Student: What surface does this 63-residue minibinder cover on its target, a DUF4442 domain-containing protein from Acinetobacter?

The target sequence is MSQALKIWKSFQKKPGGKYIFSRLLCIKIPYFSSISPLLETLAPDYCEVSMKKHNAVLNHLDTVHAIAICNLAELAAGTMTDASVPKTHSWILKGMQVEYLKKATTDLRAIATPADLNIQWDEITEYQVNVEVLDMAQDIVCHAFITMRVSPKKKKTNKQA

The starting binder is GSRRLSIAEMRRALRAELARVEGKDERLTDQIRAALYQLKRLPRSKSARDYVQRFVEAMVARQ

Computed backbone of the complex, before any changes:
């Protein structure tokens, strides 16, 4: 189990614990603070993150900025990936494909799930994540397909004898 | 197997497995609870329903 998931499970049971965890995440990764995210749910193969529509994330048309939506989607995918990838492997963002389907006029939620179920971690180099970003009417405002590069962690050379 | 499962069928299968593995397999317990949550929160999402059905089928096949 990842360390972030262990900490999440401890915090999410407490009053205000989701909020505290989300603030700690933003301290560790300050760029995410710009969208004021709230981690709603985290499990292996699942992540939900919400954000409120607020002035710091708006474009000139008073809708949520396209890049803020990308920030939210990447946060959901990255957090899910961290909770899902085994400790024997590392990962890094390789790419993101994004399609905007509706103007983002309300608070938003990003839902991350893996594209594939039957993962043999030692046999793959890519881990792919689907993210749906929903508005308060539950309409999809953005779909993101995010690719992580996955590789085994480097370790000391073992002598096999 | 390959047939479309209703939300009710998926919830029933997920709850049965949750009762069996809760306290024994923490990762699977977390995954099952997340799948149940998806069915409640995202009933209109085809991708969520398809994902959960594939999860249920894989879970049942493992038994």
């Amino acid at each position: 189990m990842s360390q972030a998931l262990k900490i999440w499970k401890s915090f999410q049971k407490k009053p205000g614990g989701k909020y505290i965890f989300s603030r700690l995440l933003c301290i560790k990764i300050p760029y995410f603070s710009s969208i004021s995210p709230l981690l709603e749910t985290l499990a292996p193969d699942y992540c939900e993150v919400s954000m409120k529509k607020h002035n710091a994330v708006l474009n000139h048309l008073d809708t949520v900025h396209a890049i803020a939506i990308c920030n939210l989607a990447e946060l959901a995918a990255g957090t899910m990936t961290d909770a899902s990838v085994p400790k024997t492997h590392s990962w890094i963002l390789k790419g993101m494909q994004v399609e905007y389907l509706k103007k983002a006029t309300t608070d938003l939620r990003a839902i991350a799930t893996p594209a594939d179920l039957n993962i043999q971690w030692d046999e793959i180099t890519e881990y792919q994540v689907n993210v749906e970003v929903l508005d308060m009417a539950q309409d999809i405002v953005c779909h993101a397909f995010i690719t992580m590069r996955v590789s085994p962690k480097k370790k000391k050379t073992n002598k096999q004898a | 197997g390959s047939r479309r499962l209703s939300i009710a069928e998926m919830r029933r299968a997920l709850r049965a497995e949750l009762a069996r593995v809760e306290g024994k397999d923490e990762r699977l317990t977390d995954q099952i609870r997340a799948a149940l949550y998806q069915l409640k929160r995202l009933p209109r999402s085809k991708s969520a329903r398809d994902y959960v059905q594939r999860f249920v089928e894989a879970m049942v096949a493992r038994q």

Tutor: It covers a patch of strands and loops edged by helices, mainly with its own second and third helices. Every structure and binding outcome here is a computed prediction, not an experimental measurement. Each mutant is built on and compared with the reference, the best binder so far.

Student: What happens with Y37R+F55M?

Tutor: Predicted affinity decreases sharply. In the reference, binder Tyr37 on helix 2 lies against target Thr41 and Tyr46 and hydrogen-bonds to Glu48, while binder Phe55 on helix 3 grazes target Leu117. The mutant cannot be placed reliably, and neither change can be blamed alone.

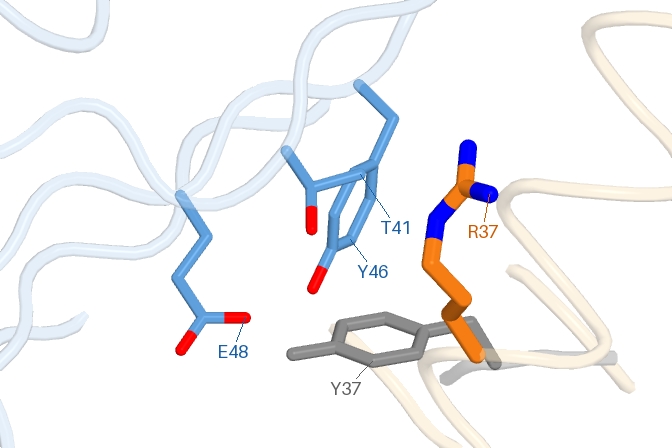
Y37R near target Thr41, Tyr46 and Glu48, with the old side chain gray, the new one orange and target residues blue. Each close-up shows one of several predicted models, with close polar atoms joined by dashes; only those that persist from model to model count as bonds in the text.

Student: And A58K?

Tutor: It is predicted to boost binding and becomes the reference. Ala58 on helix 3 has no lasting contact, whereas lysine rests against target Leu117 and hydrogen-bonds to its backbone. The longer side chain probably brings that loop within reach.

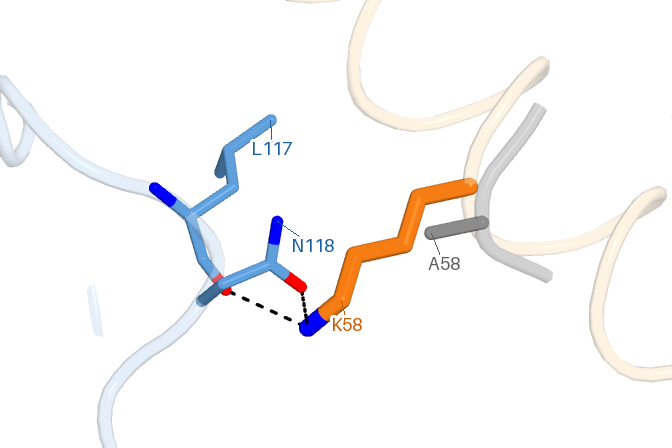
A58K beside target Leu117 and Asn118.

Student: How does Y37E fare?

Tutor: It is predicted to bind far worse. Glutamate still touches target Tyr46 but loses tyrosine's hydrogen bonds to Thr41 and Glu48. It also puts a negative charge near Glu48, which likely repels it.

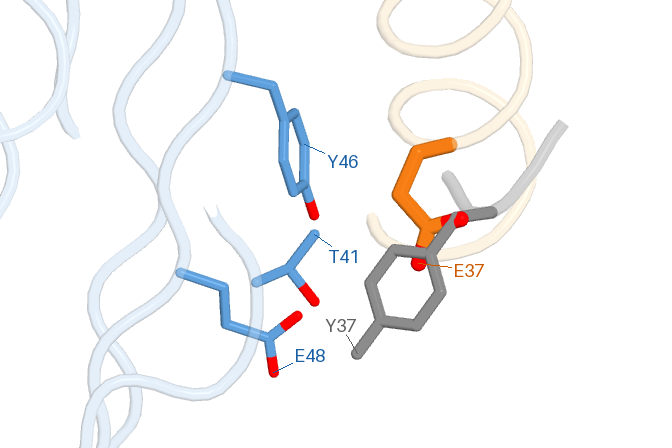
Y37E with target Thr41, Tyr46 and Glu48.

Student: What about E26P+Y37E?

Tutor: This mutant badly underperforms in silico. Binder Glu37 again retains only target Tyr46. Proline, also on helix 2, gives up Glu26's salt bridge to target Lys9 and its contact with Met1. Since Y37E is very costly alone, proline's share is unclear.

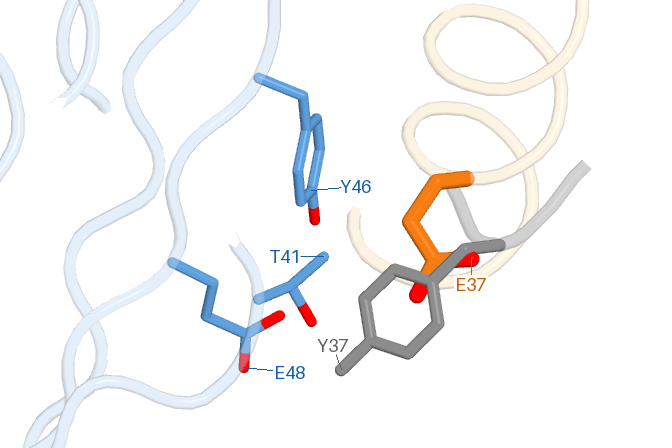
Y37E from the double mutant, near target Thr41, Tyr46 and Glu48.

Student: What does Y37Q do?

Tutor: It is predicted to diminish binding greatly. Glutamine also keeps target Tyr46 while losing Thr41 and Glu48, and new contacts elsewhere do not compensate. Glutamine is neutral, so charge repulsion seems insufficient to explain this position's sensitivity.

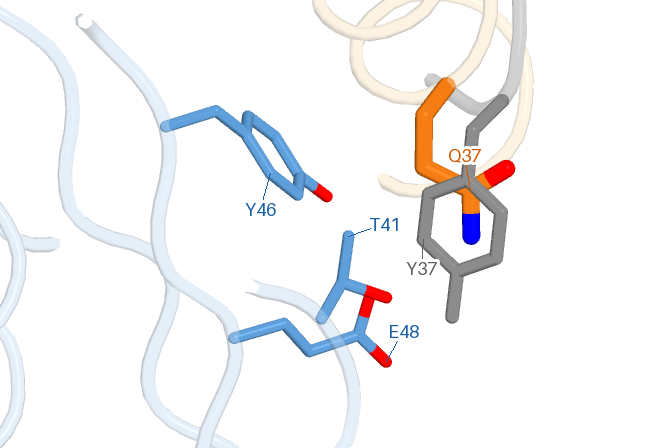
Y37Q facing target Thr41, Tyr46 and Glu48.

Student: And Y37H?

Tutor: Predicted affinity decreases, though less steeply. Histidine preserves the hydrogen bonds to target Thr41 and Glu48 and lies against Thr41 and Tyr46, but no longer fits snugly against Glu48. A smaller polar ring appears to be a partial substitute for tyrosine.

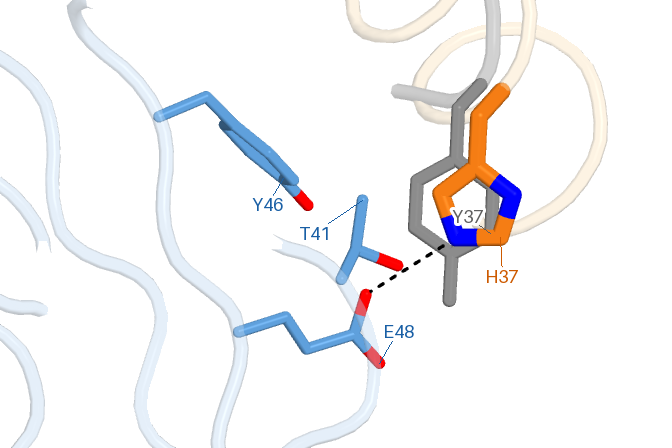
Y37H among target Thr41, Tyr46 and Glu48.

Student: What comes of A13L+S47M?

Tutor: The pair is predicted to bind worse. Binder position 13, on helix 1, has no stable target contact either way. On helix 3, Met47 leans on target Glu132 in place of serine's hydrogen bond. Elsewhere, binder Tyr37 loses its bond to target Thr41 and its contact with Tyr46. This mutant cannot tell us which change is responsible.

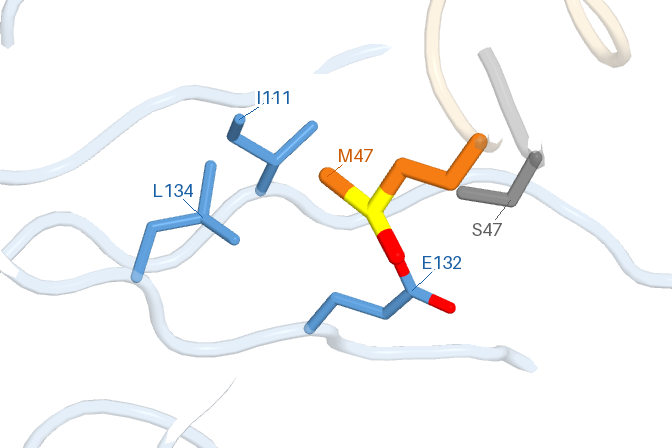
S47M near target Ile111, Glu132 and Leu134.

Student: How about E26H+Q38F?

Tutor: It outperforms the reference in silico, so both changes join A58K. Gln38 on helix 2 touches only target Tyr46, while phenylalanine reaches Thr41, Tyr46, Cys47, Ile111 and Thr113. Binder His26 drops glutamate's contacts with target Met1 and Lys9. A broad hydrophobic ring plausibly suits this strand surface, but neither change appears alone, so the credit stays with the pair.

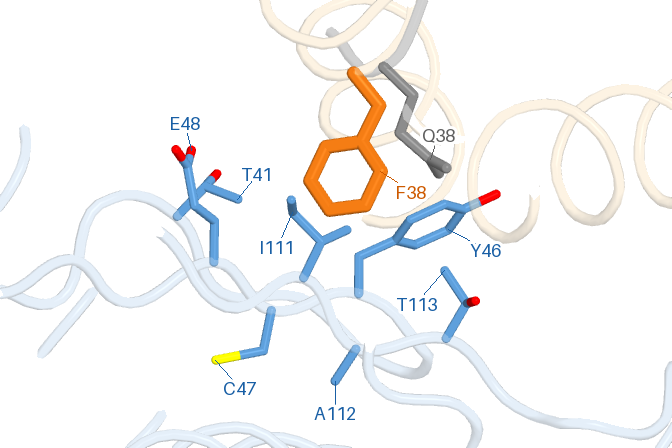
Q38F with target Thr41, Tyr46, Cys47, Ile111 and Thr113.

Student: What does Y37R do on this reference?

Tutor: It is predicted to diminish binding. Tyrosine here contacts target Thr41 and Glu48. Arginine hydrogen-bonds to Thr41, touches Tyr46 and forms a salt bridge with Glu48, so its own contacts do not explain the decline. Binder Gln31 and Ala35 lose touch with target Tyr46, which may contribute.

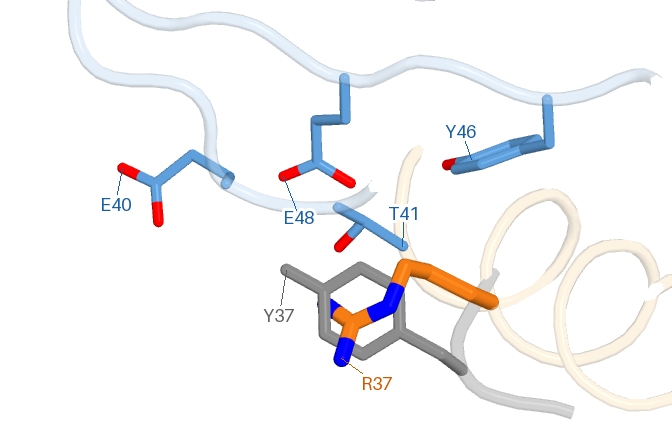
Y37R beside target Glu40, Thr41, Tyr46 and Glu48.

Student: And Y37F+S47P?

Tutor: Predicted affinity decreases steeply, with no dependable bound arrangement. Phenylalanine lacks the hydroxyl that Tyr37 offers target Glu48. Ser47 bonds to target Glu132 through both side chain and backbone, and proline has neither a hydroxyl nor a backbone NH. Either loss could matter.

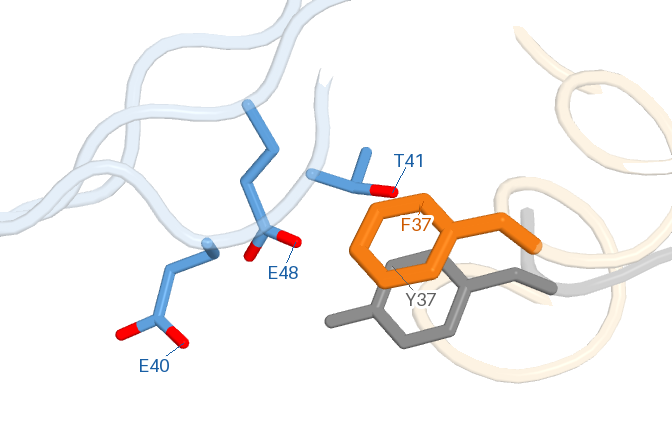
Y37F laid onto the reference pose, near target Glu40, Thr41 and Glu48.

Student: What is the result of D30Q+F55E?

Tutor: It is predicted to bind much worse, and its placement is uncertain. Asp30 on helix 2 forms a salt bridge with target Lys9, which neutral glutamine cannot reproduce. Binder Phe55 rests on target Leu117, presumably a poor neighbor for charged glutamate. The two effects cannot be separated.

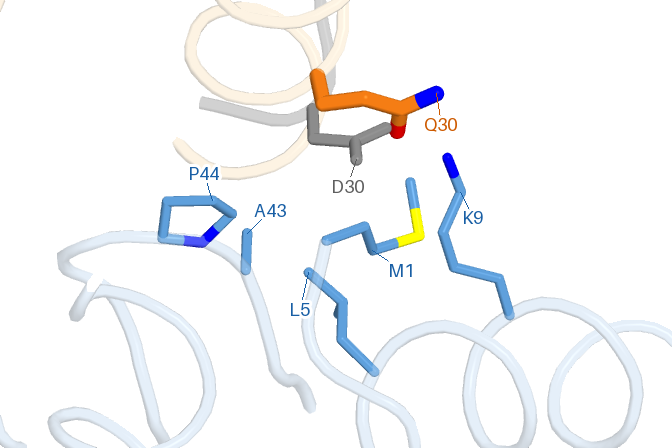
D30Q overlaid on the reference pose, near target Leu5, Lys9 and Pro44.

Student: What about K46R?

Tutor: Predicted affinity is essentially unchanged, so the reference keeps lysine. Both residues, on helix 3, hydrogen-bond to target Glu132 through their backbone, which may be why swapping one positive side chain for another matters little.

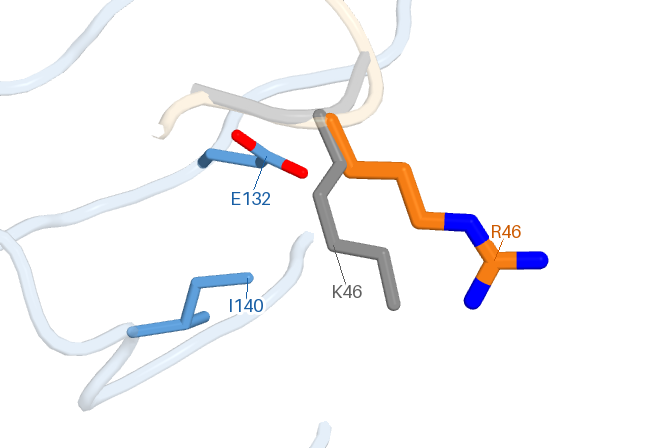
K46R next to target Glu132 and Ile140.

Student: How does Y51I do?

Tutor: It underperforms in silico by a wide margin. Tyr51 on helix 3 spans target Asp45, Tyr46, Thr113, Pro114 and Leu117, hydrogen-bonding to Asp45. Isoleucine reaches only Leu117, and binder Lys46 and Ser47 lose their backbone bonds to target Glu132. The long aromatic side chain probably helps seat the helix.

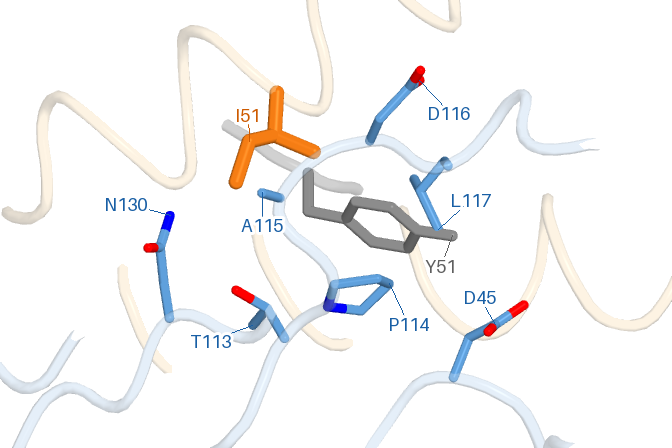
Y51I among target Asp45, Thr113, Pro114 and Leu117.

Student: And R27I?

Tutor: It is predicted to diminish binding severely, leaving no trustworthy pose. Arg27 on helix 2 lies along target Pro44 and hydrogen-bonds to the backbone of Ser84. Isoleucine's side chain is shorter and cannot donate that bond, a likely reason for the loss.

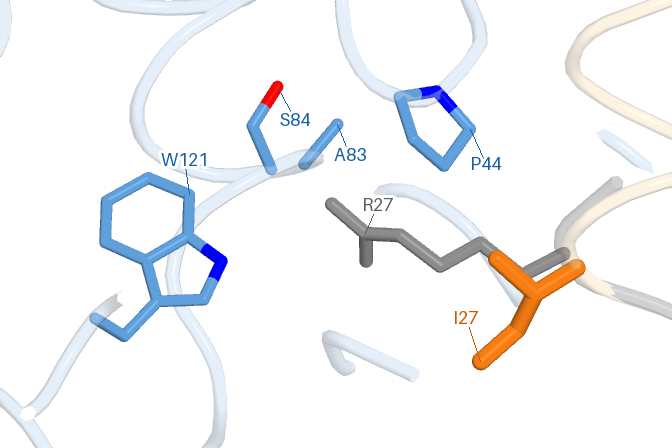
R27I superimposed on the reference pose, near target Pro44, Ala83, Ser84 and Trp121.

Student: What happens with S47M alone?

Tutor: Predicted affinity increases, and this becomes the reference. Methionine gives up serine's side-chain bond to target Glu132 but keeps the backbone bond and settles against both Asn130 and Glu132. Binder Pro43 also gains contact with target Ile111. The added packing may outweigh the losses, which include binder Tyr37's bond to target Glu48. The earlier result with A13L+S47M could reflect either Leu13 or the different reference.

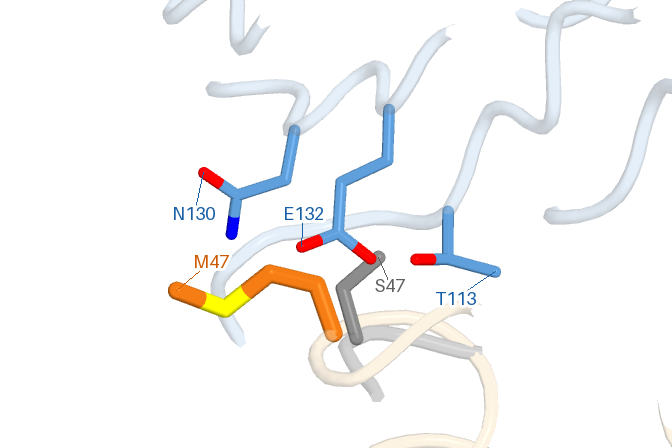
S47M beside target Thr113, Asn130 and Glu132.

Student: And R27I+F55T?

Tutor: This mutant is predicted to bind far worse and has no reliable placement. It removes the arginine that meets target Pro44 and Ser84, along with the ring that touches target Leu117. R27I alone is very damaging on the previous reference, so threonine's own effect is unknown.

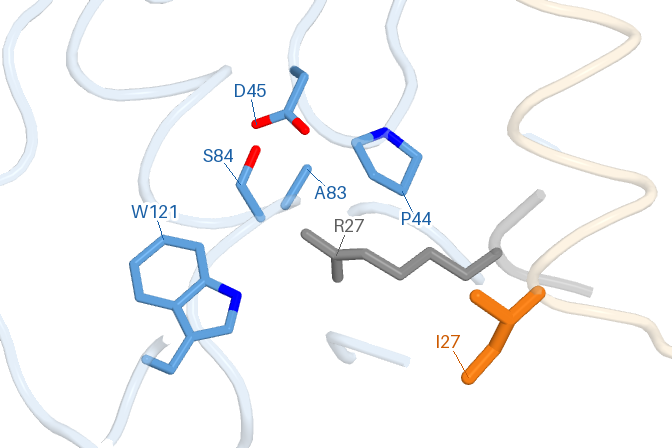
R27I from the double mutant, laid onto the reference pose near target Pro44, Asp45 and Ser84.

Student: Which design comes out best overall?

Tutor: The one carrying E26H+Q38F+S47M+A58K. It is predicted to bind far better than the start, with a confidently modelled interface.

Its sequence is GSRRLSIAEMRRALRAELARVEGKDHRLTDQIRAALYFLKRLPRSKMARDYVQRFVEKMVARQ

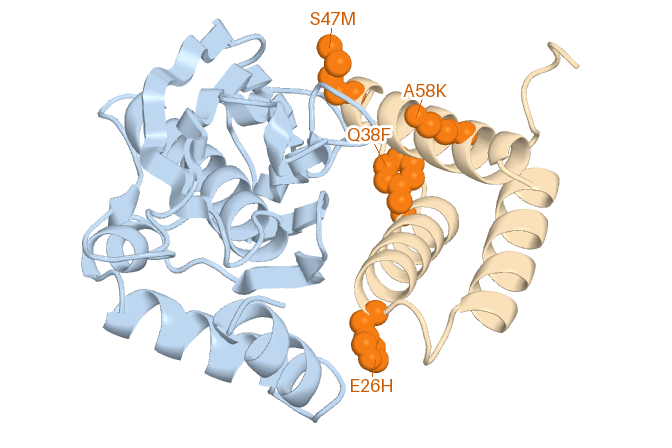
The final complex, with the target pale blue, the binder pale orange and side chains that differ from the start as orange spheres.

Student: So what does this target want from a binder?

Tutor: On binder helix 2, the predictions favor Arg27 reaching the backbone of target Ser84, and Tyr37 against target Thr41. Every replacement tried for that tyrosine fares worse, although its hydrogen bonds vary between references. They also favor aromatic Phe38 over target Tyr46, at least when paired with binder His26.

On helix 3, they favor long or broad side chains: Met47 across target Asn130 and Glu132, Tyr51 over target Thr113, Pro114 and Leu117, and Lys58 at target Leu117 and Asn118. The binder's acidic Asp30 and hydrophobic Phe55 seem worth keeping, though that evidence comes only from paired changes.

The predictions argue against putting an acid beside target Glu48, or shrinking binder Arg27 or Tyr51 to isoleucine. Proline at binder position 47 is also suspect, since the backbone there bonds to the target.